A helical minibinder against the ATP-cone domain of NrdR

The starting design was a 66-residue minibinder with two helices and a C-terminal tail, set against the ATP-cone domain of the transcriptional repressor NrdR from Bordetella petrii. All structures and binding outcomes described here were predicted by computation, and none was measured.

Target sequence: PSVVKRNGSRSDYDTAKLRASLSLALRKRPVSTDQVDSVVARIEETLLASGQREVSTERIGELVMAELKKLDKVGYVRFASVYKNFEDIGE

Starting design: SEAERRAKIARIKQLYRELKEMVERYGDLPNNPEIDKELLAKHDEMKQLLKETGEEGKVKFGAKNL

On the binder's first helix, I9, I12 and K13 gathered around target I89, while Y16 lay against target F86. D28, N31 and D36 made polar contacts with a basic loop, target R27 to R29. On the second helix, L39, L40 and H43 rested along a helical stretch, target K73 to V77. The tail formed backbone hydrogen bonds with target Y83 and N85, placing F61 among target E58, G61, M65, F79, Y83 and K84, and L66 beside target T57, F79 and Y83.

Each variant was made from, and compared with, the best design up to that point, called the parent sequence. Residues belong to the binder unless marked as the target's.

1. E55L+K60D scored far below the parent sequence. In the tail, D60 kept the backbone hydrogen bond to target N85 and formed a salt bridge with target R6. L55 still touched target I89, but leucine could not reproduce the hydrogen bond to the backbone of target G90. F61 also lost its backbone bond to target E58. The new charge pair was apparently too little compensation.

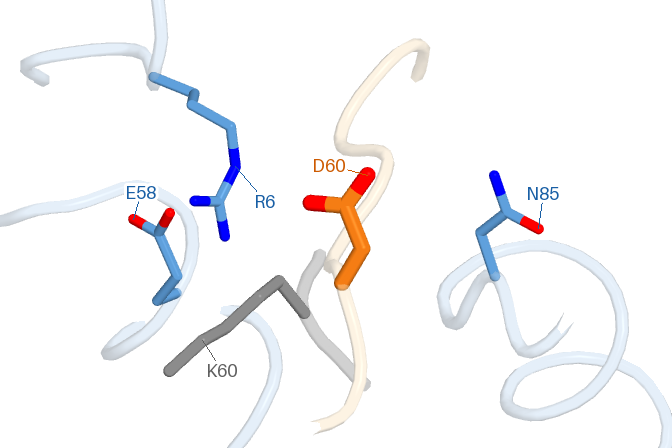
K60D with target R6, E58 and N85, showing the old side chain in gray, the new one in orange and target residues in blue. Only one of the repeated predictions is pictured each time, with dashes for its possible hydrogen bonds; the text follows the consensus of the predictions, so the two can differ.

2. H43F+F61N+L66F was predicted to destabilize the complex. F43 added contact with target A80, and F66 reached target L18, I60 and G61. N61 hydrogen-bonded to target E58, Y83 and K84 but gave up the ring's contacts with target G61, M65 and F79. Vacating that largely nonpolar surface may have outweighed the gains.

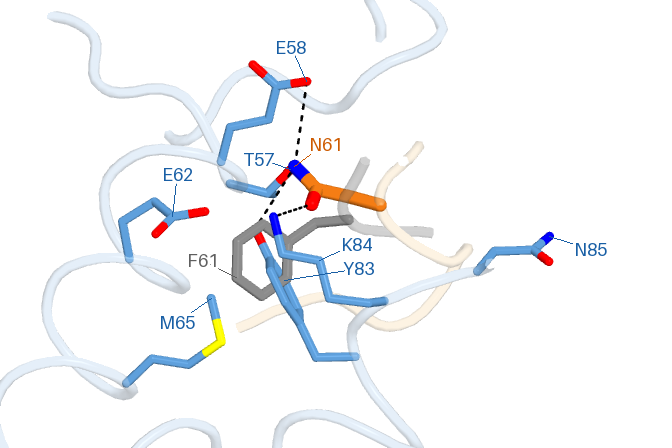
F61N among target E58, M65, Y83 and K84.

3. With R6Q+L39M, predicted binding was essentially unchanged, and the parent sequence was kept. On the first helix, R6 had no stable partner and Q6 only grazed target G90. On the second, M39 exchanged leucine's contact with target V77 for glancing ones with target V77 and R78. Neither mutation established a substantial interaction.

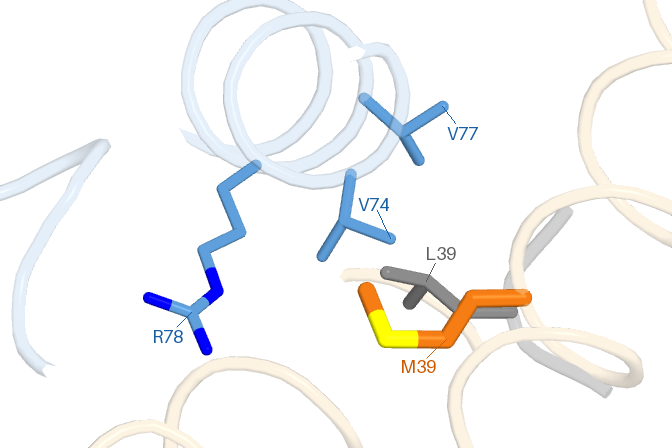
L39M beside target V74, V77 and R78.

4. Predicted affinity was lower for Y16Q+V23L. Both first-helix positions kept a neighbor, Q16 at target F86 and L23 at target R78. However, the tyrosine's hydrogen bond to the backbone of target K84 disappeared, as did the bond from the backbone of residue 23 to target R27. The helix was probably less well anchored as a result.

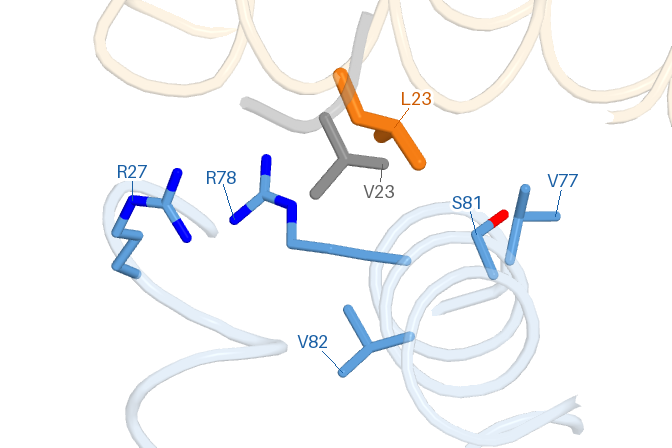
V23L near target R27, R78 and S81.

5. N31D+F61T scored below the parent sequence. In the loop between the helices, D31 replaced hydrogen bonds to target K28 and R29 with salt bridges to target R29 and R78. The small T61 only skimmed the site that phenylalanine had filled, losing target G61, M65 and F79. As in variant 2, new polar contacts did not appear to make up for the missing ring.

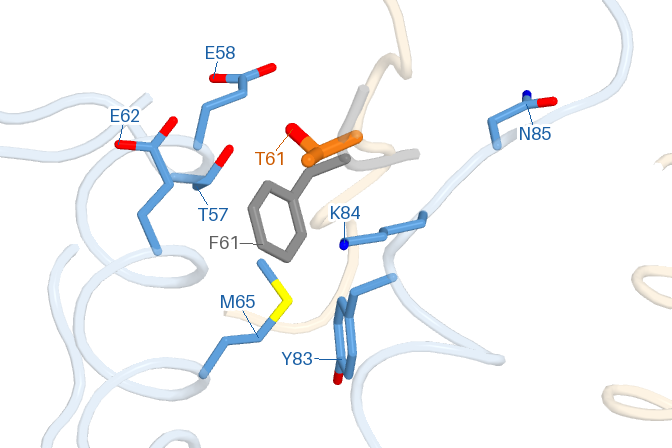
F61T with target E58, M65, Y83, K84 and N85.

6. Predicted binding was slightly reduced by Y16D+K60D. D16 remained against target F86 without the hydrogen bond to target K84, and D60 again paired with target R6. Since K60D appeared both here and in variant 1, the much larger loss there may have come from E55L, although that mutation was not tested alone.

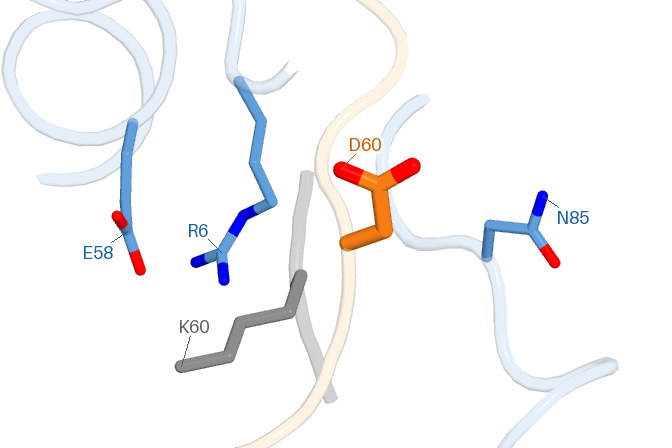
K60D beside target R6, E58 and N85.

7. Y16H+N31P was predicted to stabilize the complex and became the parent sequence. H16 retained target F86, settled against target S81 and hydrogen-bonded to its backbone instead of that of target K84. P31 gave up asparagine's hydrogen bonds to the basic loop and merely brushed target K28. The shorter polar ring may have fitted better, or proline may have stiffened the binder's loop; their contributions could not be separated.

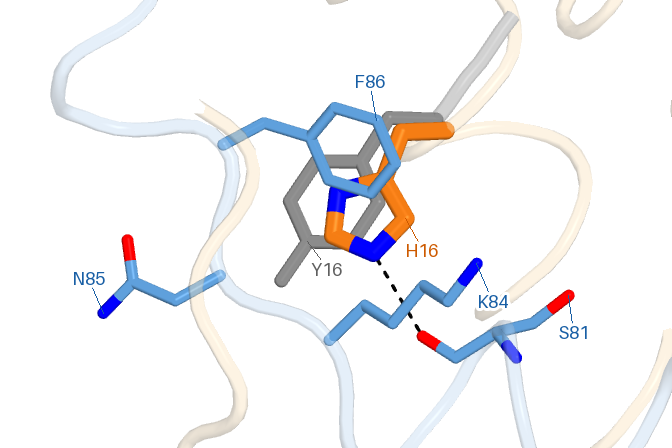
Y16H with target S81, K84, N85 and F86.

8. V23E+E55Y lowered predicted affinity. E23 formed salt bridges with target R27 and R78 but lost valine's backbone hydrogen bond to target R27. Y55 preserved the contacts with target I89 and G90. Elsewhere, I12 and L50 drew away from target F86. The local contacts did not readily explain the decline, though exposed salt bridges often repay little of the cost of removing water from their charges.

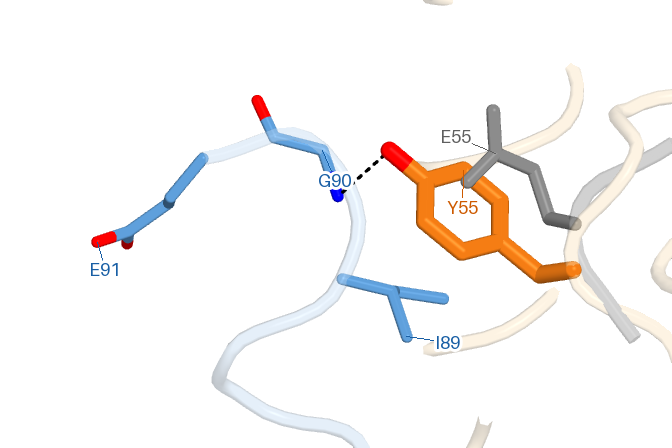
E55Y alongside target I89, G90 and E91.

9. H16Y+K64D scored below the parent sequence. The restored tyrosine bonded to the backbone of target K84 again and abandoned target S81. In the tail, D64 kept a backbone hydrogen bond to target K5 and also leaned against it. The result was consistent with a preference for histidine at position 16, although K64D could have contributed.

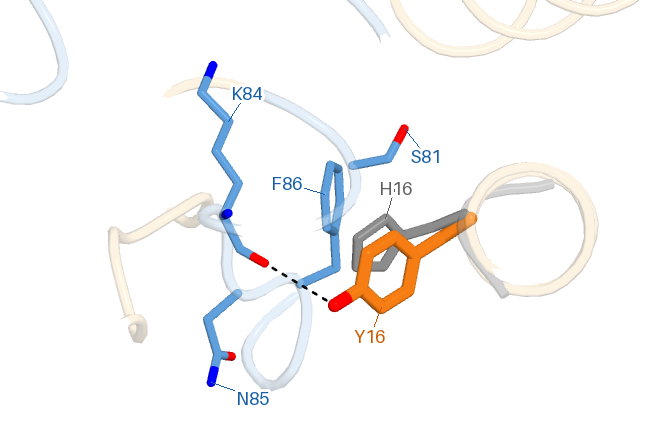
H16Y near target S81, K84 and F86.

10. For R6Q+H43F+G57A, predicted binding was slightly improved, and all three mutations were carried forward. Where H43 had met only target V77, F43 spanned target Y76, V77 and A80, a nonpolar patch suited to a phenyl ring. Q6 lightly touched target G90, and residue 57 had no lasting contact before or after. The broader packing was a plausible, but unisolated, source of the gain.

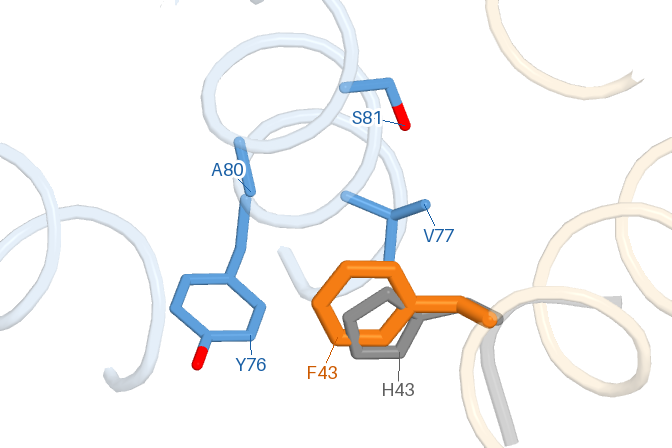
H43F against target Y76, V77 and A80.

11. I12V+K47M scored about level with the parent sequence and was not retained. V12 kept target I89 and added target F86, while M47, like the lysine before it, found no consistent partner. Both positions seemed tolerant of these substitutions.

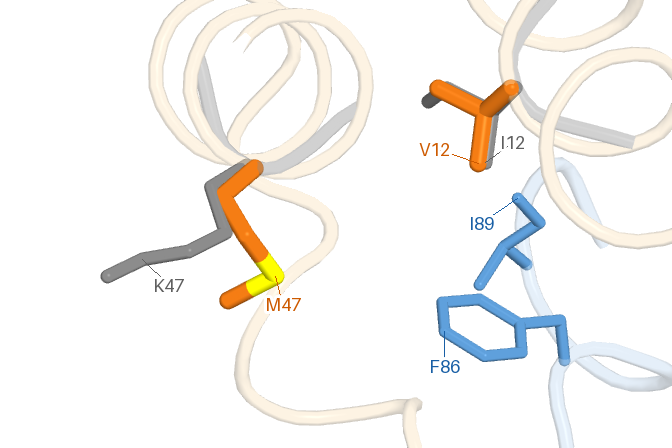
I12V+K47M with target F86 and I89.

12. H16F+V23E+L39I was predicted to destabilize the complex greatly. F16 contacted target Y83 and F86 but had no polar group to maintain the hydrogen bond to target S81. E23 again traded its backbone bond for salt bridges with target R27 and R78, and I39 stayed on target V77. Loss of the first helix's hydrogen bonds was a likely factor, perhaps compounded by M46 leaving target F86.

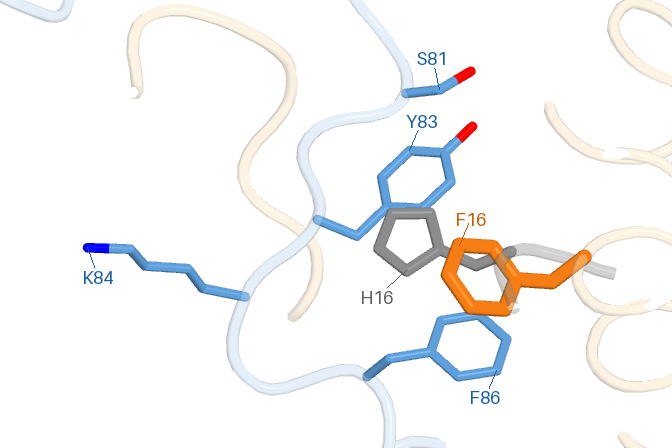
H16F among target S81, Y83, K84 and F86.

13. K20S+D36F+F61W scored far below the parent sequence. The binder could not be placed reliably, so its new contacts were unknown. Previously, K20 had grazed target S81, D36 had paired with target R29, and F61 had sat beside target M65 and Y83. Removing the acid or crowding that site with tryptophan might have disrupted the fit.

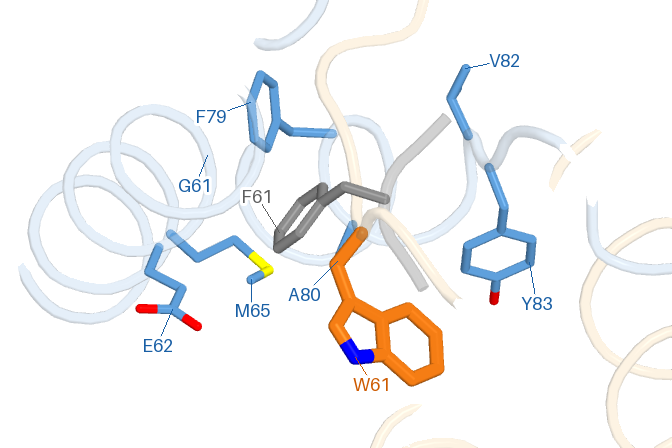
F61W with target G61, M65, F79 and Y83.

14. Predicted affinity was much lower with D36V+F61I, and the binder shifted on the target. V36 lost the salt bridge to target R29 and touched target K73 instead. I61 met target M65, A80 and Y83 but no longer target E58, G61, E62 or K84. The bridge between D28 and target R27 also broke. Together with variant 13, this suggested that D36, F61 or both helped to hold the binder in position.

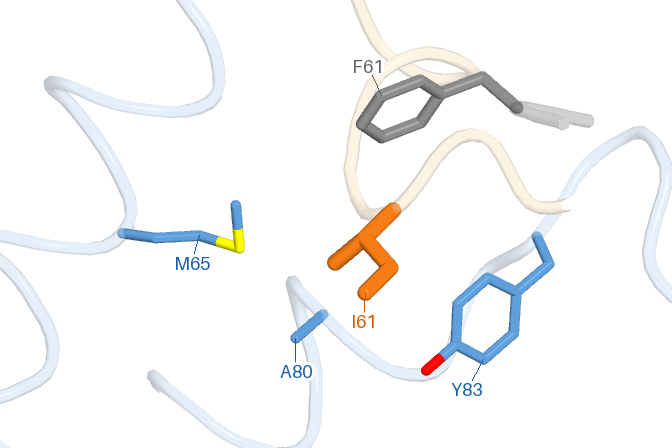
F61I near target M65, A80 and Y83, with the old binder laid onto the new pose.

15. K20L+L39M scored above the parent sequence and replaced it. Whereas lysine had scarcely reached target S81, L20 rested against both target S81 and V82. M39 made only light contacts with target V74, V77 and R78, and A63 gained a backbone hydrogen bond to target Y83. Because L39M had been part of the neutral variant 3, added nonpolar packing by L20 was the likelier explanation, though it was not tested alone.

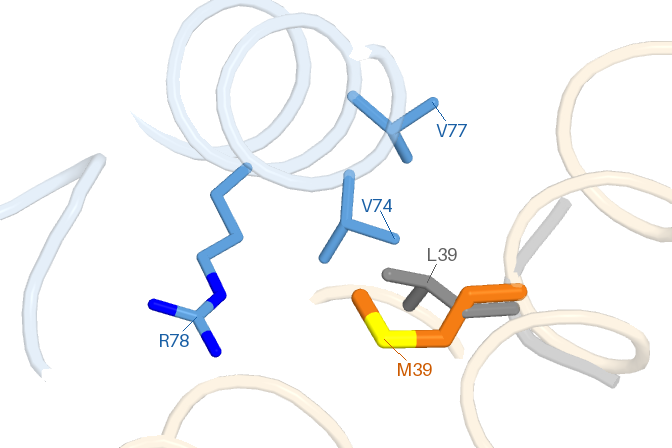
L39M next to target V74, V77 and R78.

16. With F61N+A63P+L66F, predicted binding was reduced. N61 retained only target E58 and Y83. P63, which has no amide hydrogen and restricts the chain, lost the backbone bond to target Y83. F66 extended to target L18, S21, G61 and V64, but, as in variant 2, a larger terminal side chain did not appear to offset the losses earlier in the tail.

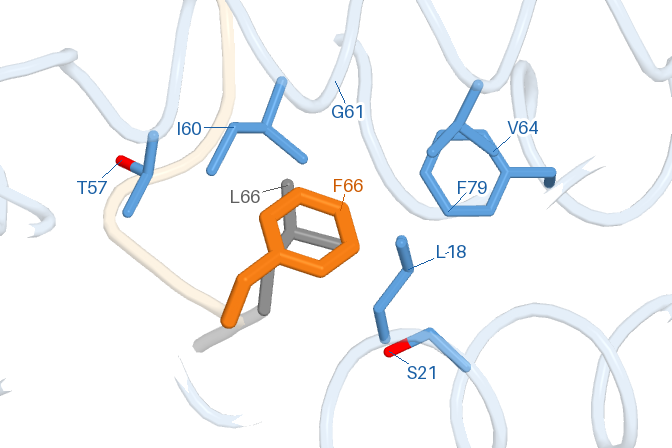
L66F among target L18, S21, I60, V64 and F79.

17. E55Y+L66R was predicted to destabilize the complex severely. The binder moved, and R66 kept none of leucine's contacts with target K17, T57, I60, F79 and Y83. Y55 found hydrogen bonds to target F86, I89 and E91, while I9 and I12 came away from target I89. A charge probably suited the largely nonpolar site of L66 poorly, although E55Y had also accompanied a decline in variant 8.

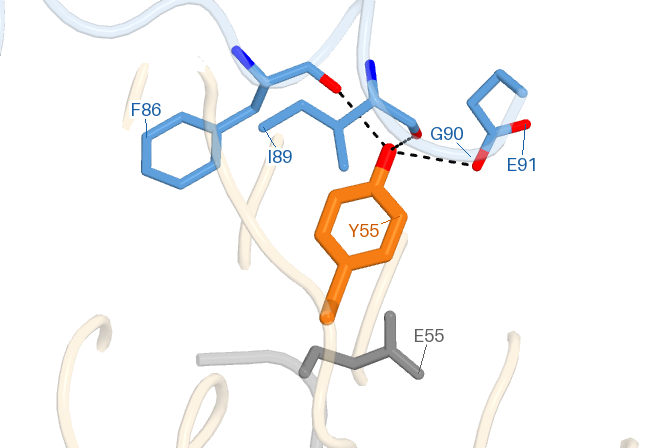
E55Y with target F86, I89, G90 and E91.

The best design was variant 15, which carried R6Q+Y16H+K20L+N31P+L39M+H43F+G57A. It scored far above the starting design, and its interface was predicted with confidence.

Final design: SEAERQAKIARIKQLHRELLEMVERYGDLPPNPEIDKEMLAKFDEMKQLLKETGEEAKVKFGAKNL

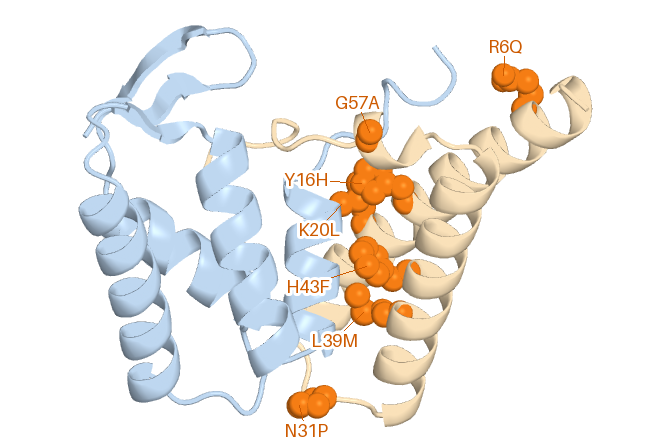
The final complex, with the target in pale blue, the binder in pale orange and side chains that differ from the start as orange spheres.

The predictions favored a binder that covered the target's nonpolar surfaces while preserving hydrogen bonds to its backbone. In the tail, this meant phenylalanine at 61 against target M65, F79 and Y83, a nonpolar residue such as leucine at 66, and a backbone able to pair with target Y83 and N85. On the helices, the favored set was histidine at 16 for target S81 and F86, leucine at 20 for target S81 and V82, phenylalanine at 43 for target Y76, V77 and A80, and aliphatic residues at 9 and 12 for target I89. Acidic D28 and D36 met target R27 and R29, and E55 bonded to target G90.

Since mutations always came in groups, individual preferences remained inferences. The predictions argued against replacing F61, D36 or E55, and against arginine at 66, glutamate at 23, or glutamine, aspartate or phenylalanine at 16. Every variant in which a mutated residue gained a salt bridge scored below its parent sequence, so the predictions favored extending close packing around the existing anchors over adding charge pairs.